# A two-helix minibinder against outer membrane protein X

Target, outer membrane protein X from Enterobacteriaceae: MHKFNLAAAFLFFGAFTMPVFASNSMSINYAAGKESGAEKMHGMNVIFKHDMGNFALVASGTYIQNTSGSGNSYLKNKYASIMPGLAINITQDINFYGLAGISCGSKMKPDQSHEIYGAAFGTGLFYNLTNNIQLNTGYELGLVDNKEIDTFIIGIGYLF

Starting minibinder, 76 residues: SKRTIKVILLNMEQLKIMIKMAKAPLKELEEEMEEEEEDEEEKEELEEKIKYIKAYIKVLKEMLEINEKMLIKALN

Predicted complex (target, then binder):
């Protein structure tokens, strides 16, 4: 009964307390998001990681948009988020992070805009490919105006 | 909706955990600062780290407050 949970806890604490070669990083990521029943949005995400030894402080900013329609009847949808978070070490080369913050969405027509704020949640992985290059993949859920925007994130970061 | 409320609650719990996790290293740095009285360079480094973590904790607390307000709005 407790053998599996104890082993998982021991591995978690071991990874958390190990001296790590974790470094600060900046990642630039492609972001692709979708609201149910709507056209896809795309843009970018930037994630900063600041190493604290046993864990890292993480900050994420996302911006995605699309434009639907054409000519005089276009509609521009925008989504942005800011999320603080933490990363922990799973292995020497793999970090898991969680993010929680806020989001903002807007719908724009010519000469008009409407902004709505909501919650944002994120999670993902860093993988240290080399001493200076990390890979990043993640997922972000934004809740704006009772709508759910699911965003996939993938990119590359520089370790320093 | 029910899912909106669940996500806001998840965010609030994550923010609370993050605040707790950040307070431990802050406490350790403050204790180290008290013990280190002779090396001015070391003191300056510790002060910067303490300021940074305090600012980060302040941001986490503000985000928690915003999510709490969103929860109240979602329940009404």

The site is a mostly nonpolar surface formed largely by the target's strands. Target glycines and alanines, including G85, A100, G101 and G118 to A120, lie between larger side chains such as L57, L86, I102 and F121. Binder helix 1 runs from target E148 to target F55, and helix 2 returns past target P84 toward G118.

All structures and outcomes here come from computation, not from experiment. Each variant is compared with the parent sequence, meaning the best design so far, and its edits are discarded unless stated otherwise. Edits always refer to binder positions.

## Helix 2 and the first turns of helix 1

V59I/L60H/M70F alters helix 2, where V59 has no steady contact, L60 rests on target P84, and M70 covers target G118 and A119. Judged against the parent sequence, the variant confers diminished predicted binding. It has no reliable bound pose, so its contacts are unknown. A polar histidine may suit the proline ring less well than leucine does, but the three edits cannot be separated.

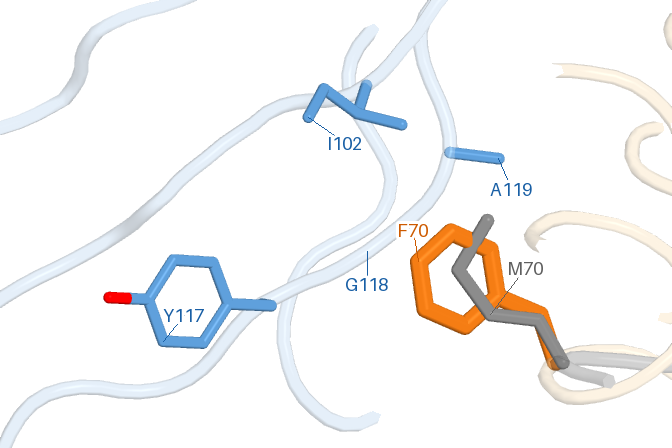
M70F near target I102, G118 and A119, with the old side chain gray, the new one orange and target residues blue. Here and below, any dashes link polar atoms that lie close in one sampled model; the text goes by what most predictions agree on, which may be fewer bonds.

V7I/L60H pairs the same histidine with an edit at V7, which meets target L141 and L143. The prediction is a large regression from the parent sequence, again without a dependable pose. Isoleucine adds only one carbon, which could matter if the fit at position 7 is snug, though H60 is an equally plausible cause.

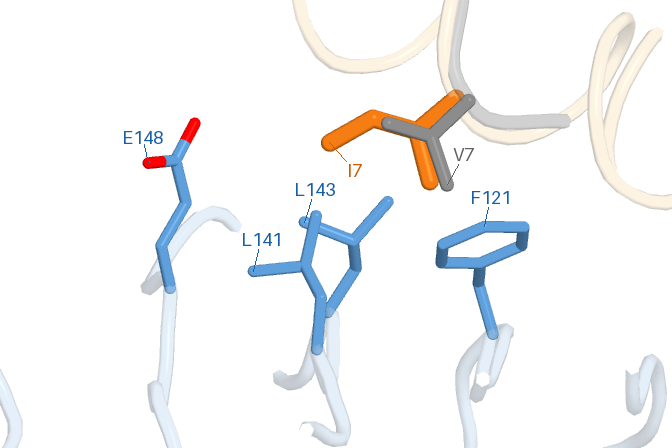
V7I, laid onto the parent's pose, beside target L141 and L143.

R3A/N11Q/M70L changes R3, which forms a salt bridge with target E148, along with M70 over target G118 and A119. It also changes N11, which touches target A100 and hydrogen bonds to the backbone of target A120. These edits probably leave the binder binding much less tightly, according to a prediction that settles on no clear placement. Alanine cannot form the salt bridge, and the longer glutamine may be hard to accommodate so close to the target backbone.

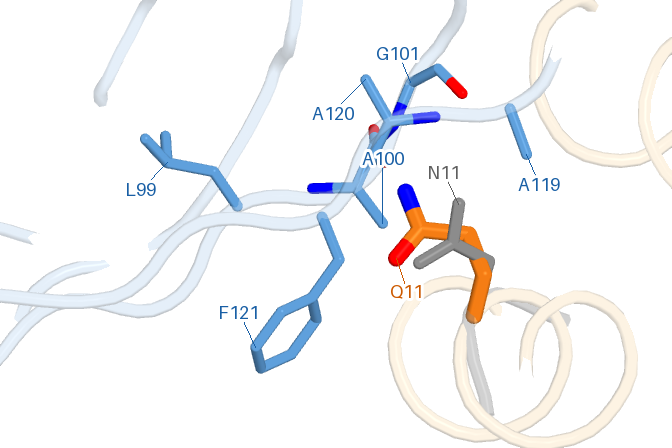
N11Q, laid onto the parent's pose, near target A100, A120 and F121.

L10I/I66F edits L10, which lies against target F121, and I66, which lies against target I102. The change is predicted to hurt binding greatly, and the new contacts are unresolved. Both positions stay hydrophobic, which points to shape as the problem: isoleucine branches closer to the backbone than leucine, and phenylalanine needs more room than isoleucine.

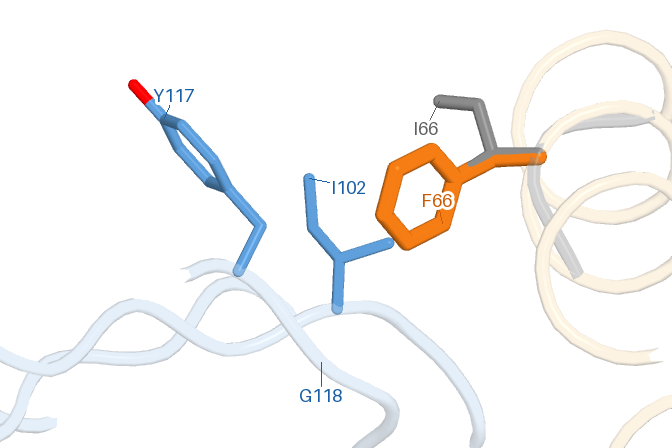
I66F, laid onto the parent's pose, near target I102, Y117 and G118.

## The centre of the site, around target P84 and G85

L15P/L60F replaces the leucines that touch target A100 and P84, respectively. The result is likely a poorer binder than the parent sequence, and the prediction offers no trustworthy pose. Proline lacks the amide hydrogen that a mid-helix residue needs and may distort helix 1, so the variant says little about phenylalanine at position 60.

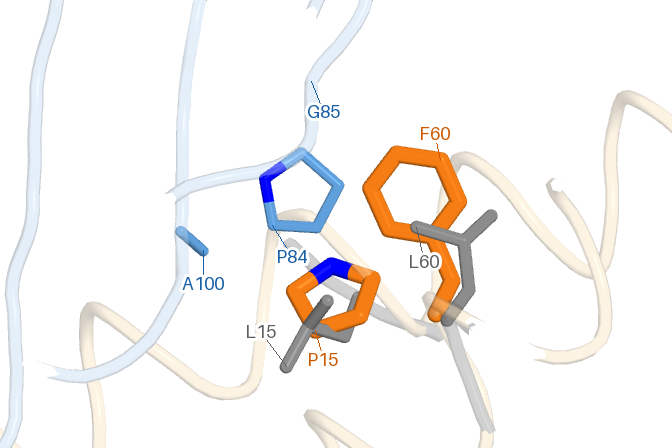
L60F and L15P, laid onto the parent's pose, near target P84, G85 and A100.

Y56I/M70W edits M70, over target G118 and A119, together with Y56. This tyrosine contacts target L57 and P84 and hydrogen bonds to the backbone of target V58 and G85. As far as predicted binding goes, the pair is strongly detrimental, and the binder's placement is uncertain. The short, branched isoleucine may not reach the surface that tyrosine covers, while tryptophan may be too bulky for the space at position 70.

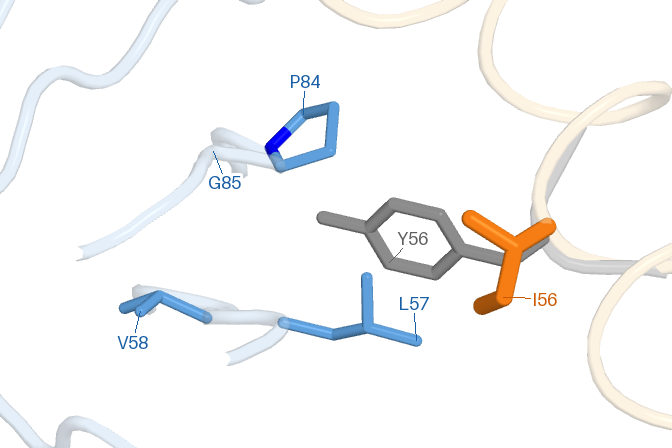
Y56I, laid onto the parent's pose, near target L57, V58, P84 and G85.

M18K/Y56E puts charges in place of that tyrosine and of M18, which spans target G85, L86 and L99. Judged against the parent sequence, it confers greatly diminished binding in the prediction, with no well-defined complex. Burying a charge means stripping water from it, and this nonpolar patch has no obvious partner to repay that cost for either residue.

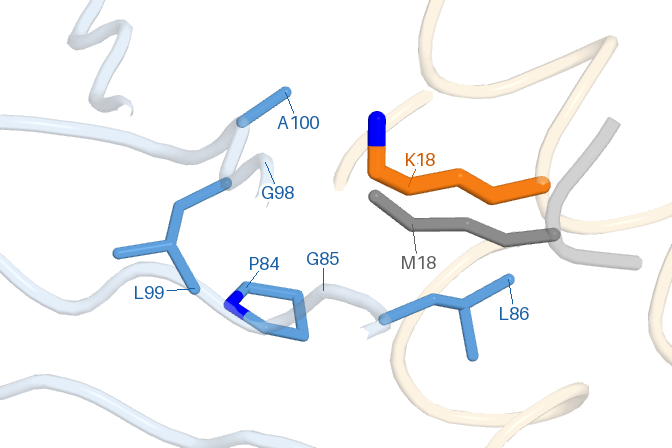
M18K near target G85, L86, L99 and A100.

M18V/Y56R revisits the same two residues, which flank target G85. The computed outcome is a large regression from the parent sequence, and no contacts can be assigned. Valine is nonpolar but probably too short to span the area that methionine covers. Arginine brings the opposite charge to the previous glutamate, with what is likely a similar burial penalty.

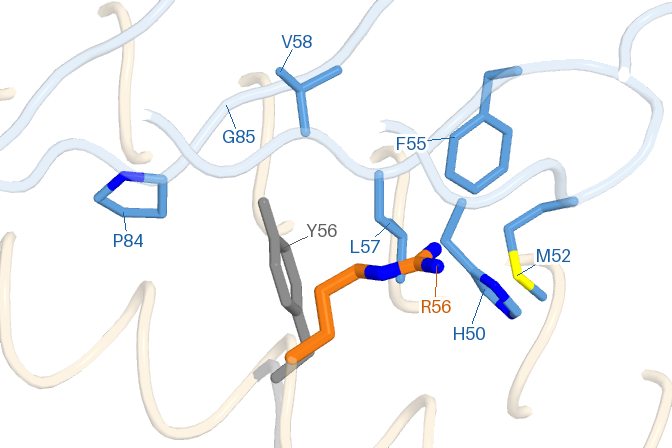
Y56R, laid onto the parent's pose, near target F55, L57, P84 and G85.

## The length of helix 1 and its neighbours on helix 2

R3K/V7I makes conservative edits at the salt bridge to target E148 and at the contact with target L141 and L143. The modelled binder probably holds the target less tightly, and its pose is uncertain. Lysine keeps the charge but lacks the reach and the broad hydrogen-bonding head of arginine. Both variants containing V7I fall below the parent, although neither tests it alone.

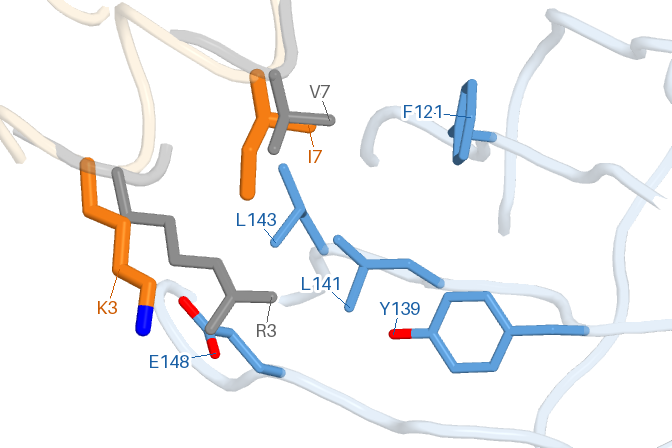
V7I and R3K, laid onto the parent's pose, near target L141, L143 and E148.

R3I/Y56W exchanges the partner of target E148 and the tyrosine over target L57 and P84. The change is expected to hurt binding, and no firm pose emerges. Isoleucine cannot pair with a glutamate, and the double ring of tryptophan may fit poorly in the centre of the interface.

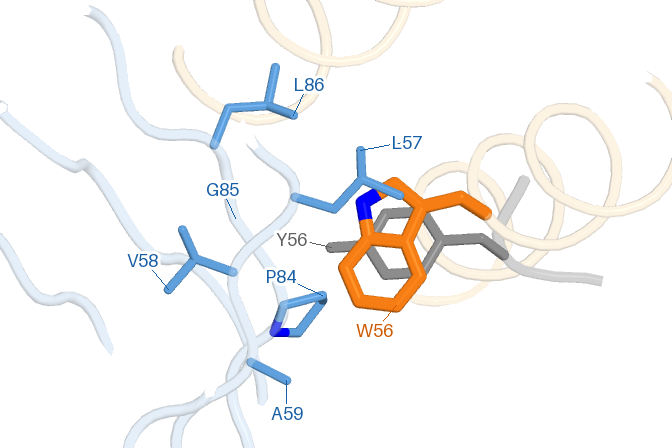
Y56W near target L57, V58, P84 and G85.

R3M/A22I/L60K edits R3 at target E148, L60 at target P84, and A22, which only grazes target F55. It is predicted to be a much poorer binder than the parent sequence, with its contacts undetermined. Losing the salt bridge and bringing a charge up to the proline could each be costly, and either could mask the effect of a larger residue at position 22.

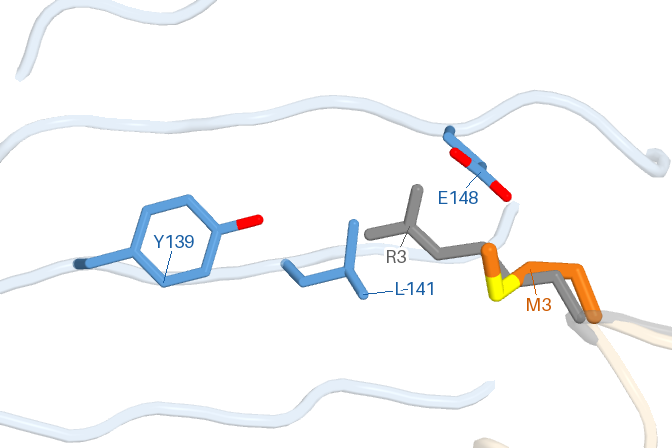
R3M, laid onto the parent's pose, near target Y139, L141 and E148.

I8M/L10S/A22S changes L10, against target F121, and two marginal residues, I8 near target A119 and A22 near target F55. For computed binding the combination is detrimental, and it yields no dependable placement. A reasonable suspect is S10, since a small polar side chain cannot cover a phenyl ring as leucine does.

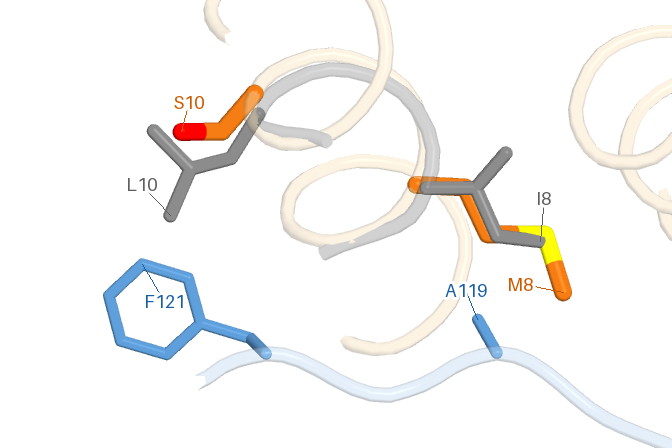
I8M and L10S, laid onto the parent's pose, near target A119 and F121.

L10A/M21R/Y56F edits the residues resting on target F121, on L86, and on L57 and P84, in that order. Judged against the parent sequence, it confers diminished predicted binding, and the pose is unresolved. Phenylalanine drops the tyrosine hydroxyl, but the variant cannot show whether that group matters. Shortening L10 or placing a charge beside target L86 could account for the loss just as well.

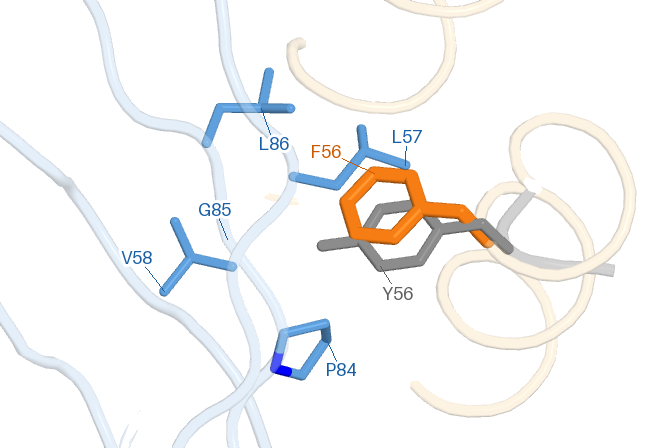
Y56F near target L57, V58, P84 and G85.

L15I/L60I swaps the leucines on target A100 and P84 for their isomer. The prediction is a regression from the parent sequence, without a reliable bound structure. Size and hydrophobicity are unchanged, so the likely causes are the shifted branch point and the lower helix preference of isoleucine, at one position or both.

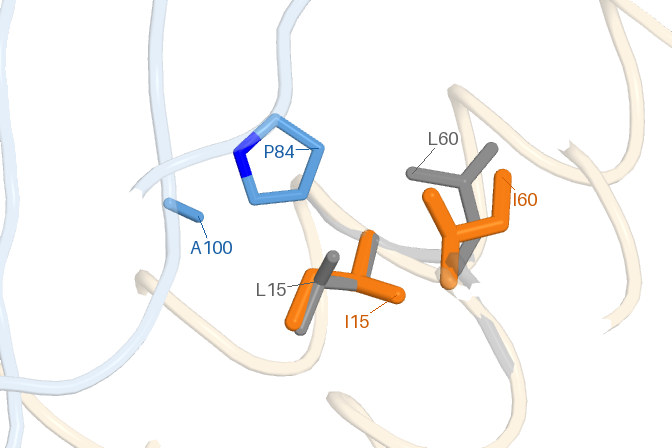
L15I and L60I, laid onto the parent's pose, near target P84 and A100.

## The central surface and its flanks

Y56I/I66F/N67T changes Y56 over target L57 and P84, I66 on target I102, and N67, which lightly brushes target G101, I102 and A119. The variant probably binds far less tightly, by a prediction that leaves its contacts unknown. Y56I and I66F have each appeared in another large loss, so N67T is not needed to explain this one.

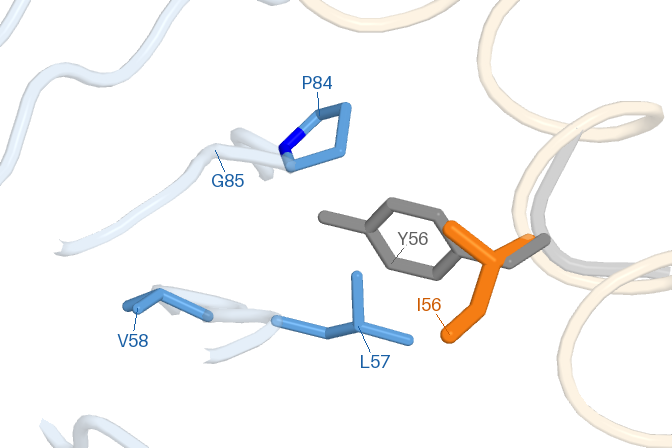
Y56I, laid onto the parent's pose, beside target L57, P84 and G85.

R3Q/M70V alters the salt bridge to target E148 and the cover over target G118 and A119. The change hurts predicted binding severely, and the binder has no clear placement. Glutamine can hydrogen bond but carries no charge. Valine may be too short to reach a surface that glycine and alanine leave recessed.

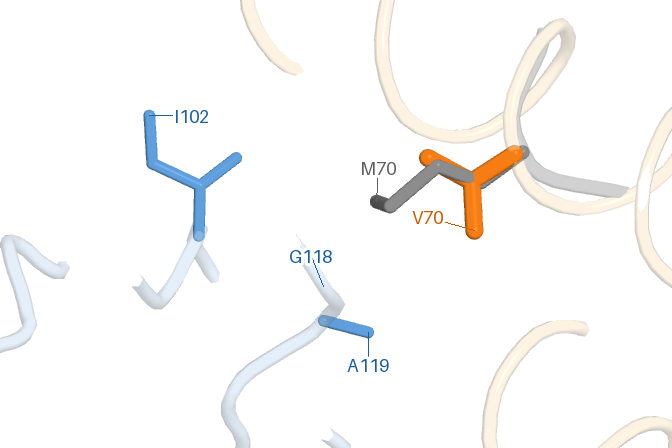
M70V, laid onto the parent's pose, near target I102, G118 and A119.

A22L/Y56M/K73E edits A22 at the edge of target F55, and K73, which has no steady contact. It also replaces Y56, with its contacts to target L57 and P84 and its hydrogen bonds to the target backbone. The prediction marks it as a much better binder than the parent sequence, and all three edits are carried forward.

L22 now lies against target F55 and L86. M56 keeps the contacts with target L57 and P84 without the hydrogen bonds, and E73 still has no steady partner. Elsewhere, binder K49 gains target M52, binder V59 gains target P84, and binder M63 gains target I82. Leucine plausibly fills space that alanine leaves open. Methionine, which is uncharged, unbranched and flexible, may let helix 2 settle in a way that the other residues tried at position 56 do not. No variant isolates any of the three edits, so they share the credit.

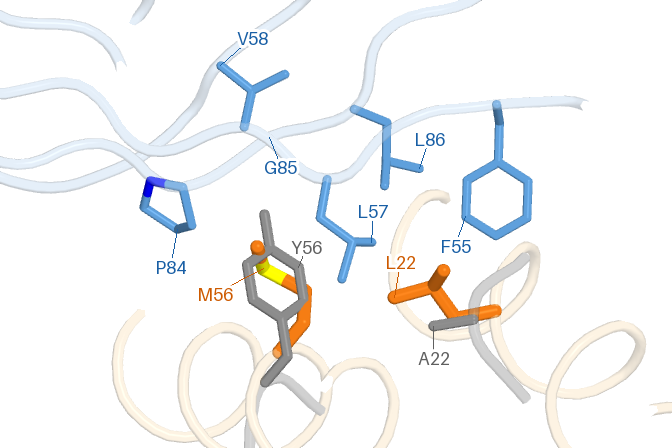
Y56M and A22L near target F55, L57, P84 and L86.

M18L/L60Y/I66A, made on this new parent, edits M18 over target G85, L86 and L99, L60 on target P84, and I66 on target I102. As far as modelled binding goes, it is strongly detrimental, and no reliable pose remains. Leucine may lack the reach of methionine, tyrosine may crowd the proline, and alanine probably leaves a gap at target I102.

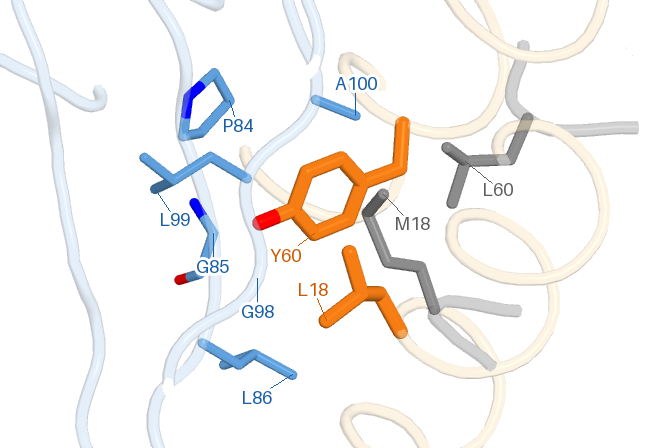
M18L and L60Y near target P84, G85, L86 and L99.

N11V/V59I changes V59, now resting on target P84, and N11, which in this parent touches target A100 and hydrogen bonds to the backbone of target G101 and A120. Judged against the parent sequence, it confers greatly improved predicted binding, and both edits are kept.

V11 sits against target A119, A120 and F121, while I59 holds target P84 and adds target F12. Binder V7 picks up target L141, binder Q14 picks up target A100, and binder N67 now hydrogen bonds to the backbone of target G101. Binder M63 loses target I82. A compact nonpolar residue at position 11 may suit this patch better than an amide that must shed water to bind, although the two edits are not tested separately. V59I also appears in the very first variant, whose loss may therefore reflect its companion edits or the different parent.

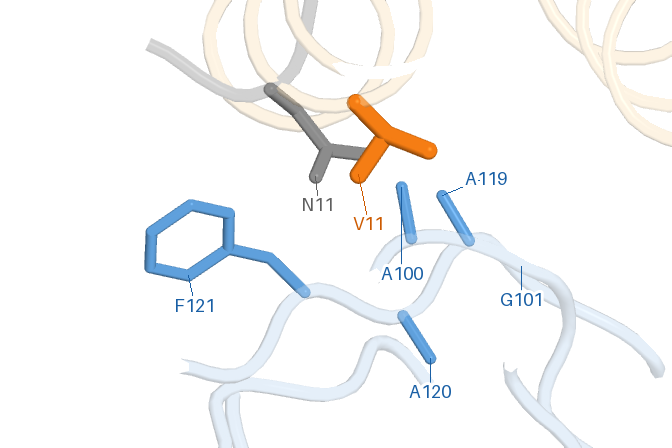
N11V near target A100, G101, A119, A120 and F121.

## What the target wants from a binder

The best design carries N11V/A22L/Y56M/V59I/K73E. It is predicted to bind far better than the starting sequence, and its interface is modelled with confidence.

Final minibinder: SKRTIKVILLVMEQLKIMIKMLKAPLKELEEEMEEEEEDEEEKEELEEKIKYIKAMIKILKEMLEINEKMLIEALN

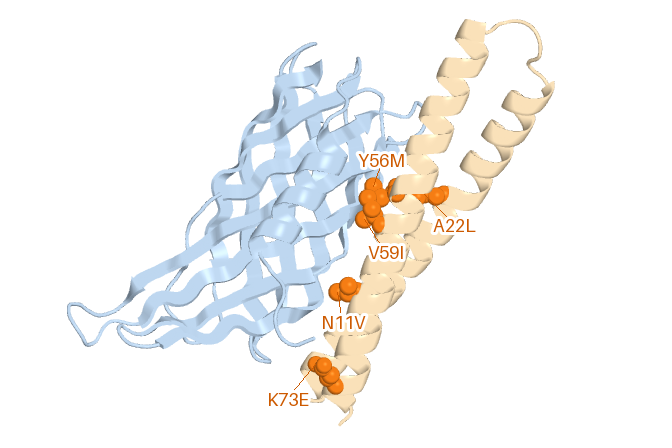
The whole final complex, with the target pale blue, the binder pale orange and the side chains that differ from the start as orange spheres.

The predictions favor a nearly continuous nonpolar face made of medium-sized side chains. On binder helix 1, V7 meets target L141 and L143, L10 and V11 meet target F121, and L15 meets target A100. Binder M18, M21 and L22 gather around target L86, with L22 and P25 on target F55. On helix 2, binder M56, I59, L60 and M63 surround target P84, and I66 meets target I102. The flexible methionines at binder positions 18, 63 and 70 seem suited to stretches where target glycines leave the surface low.

Polar groups are favored where they have a specific partner. Binder R3 pairs with target E148, and every variant that replaces it is predicted to be worse. Binder T4 hydrogen bonds to target N146, and binder Q14 and N67 to the backbone of target L99 and G101, respectively. Backbone hydrogen bonds are not always worth keeping, since those of binder Y56 and N11 are both given up in variants with large predicted gains.

The predictions argue against charges at binder positions 18, 21, 56 and 60, proline within helix 1, and new aromatic rings at 56, 60, 66 and 70. They also disfavor shortening L10, M18, I66 or M70, and swapping the interface leucines for isoleucine. Because every variant combines edits and the losing ones lack reliable poses, these preferences are inferences from groups of edits and remain uncertain for any single position.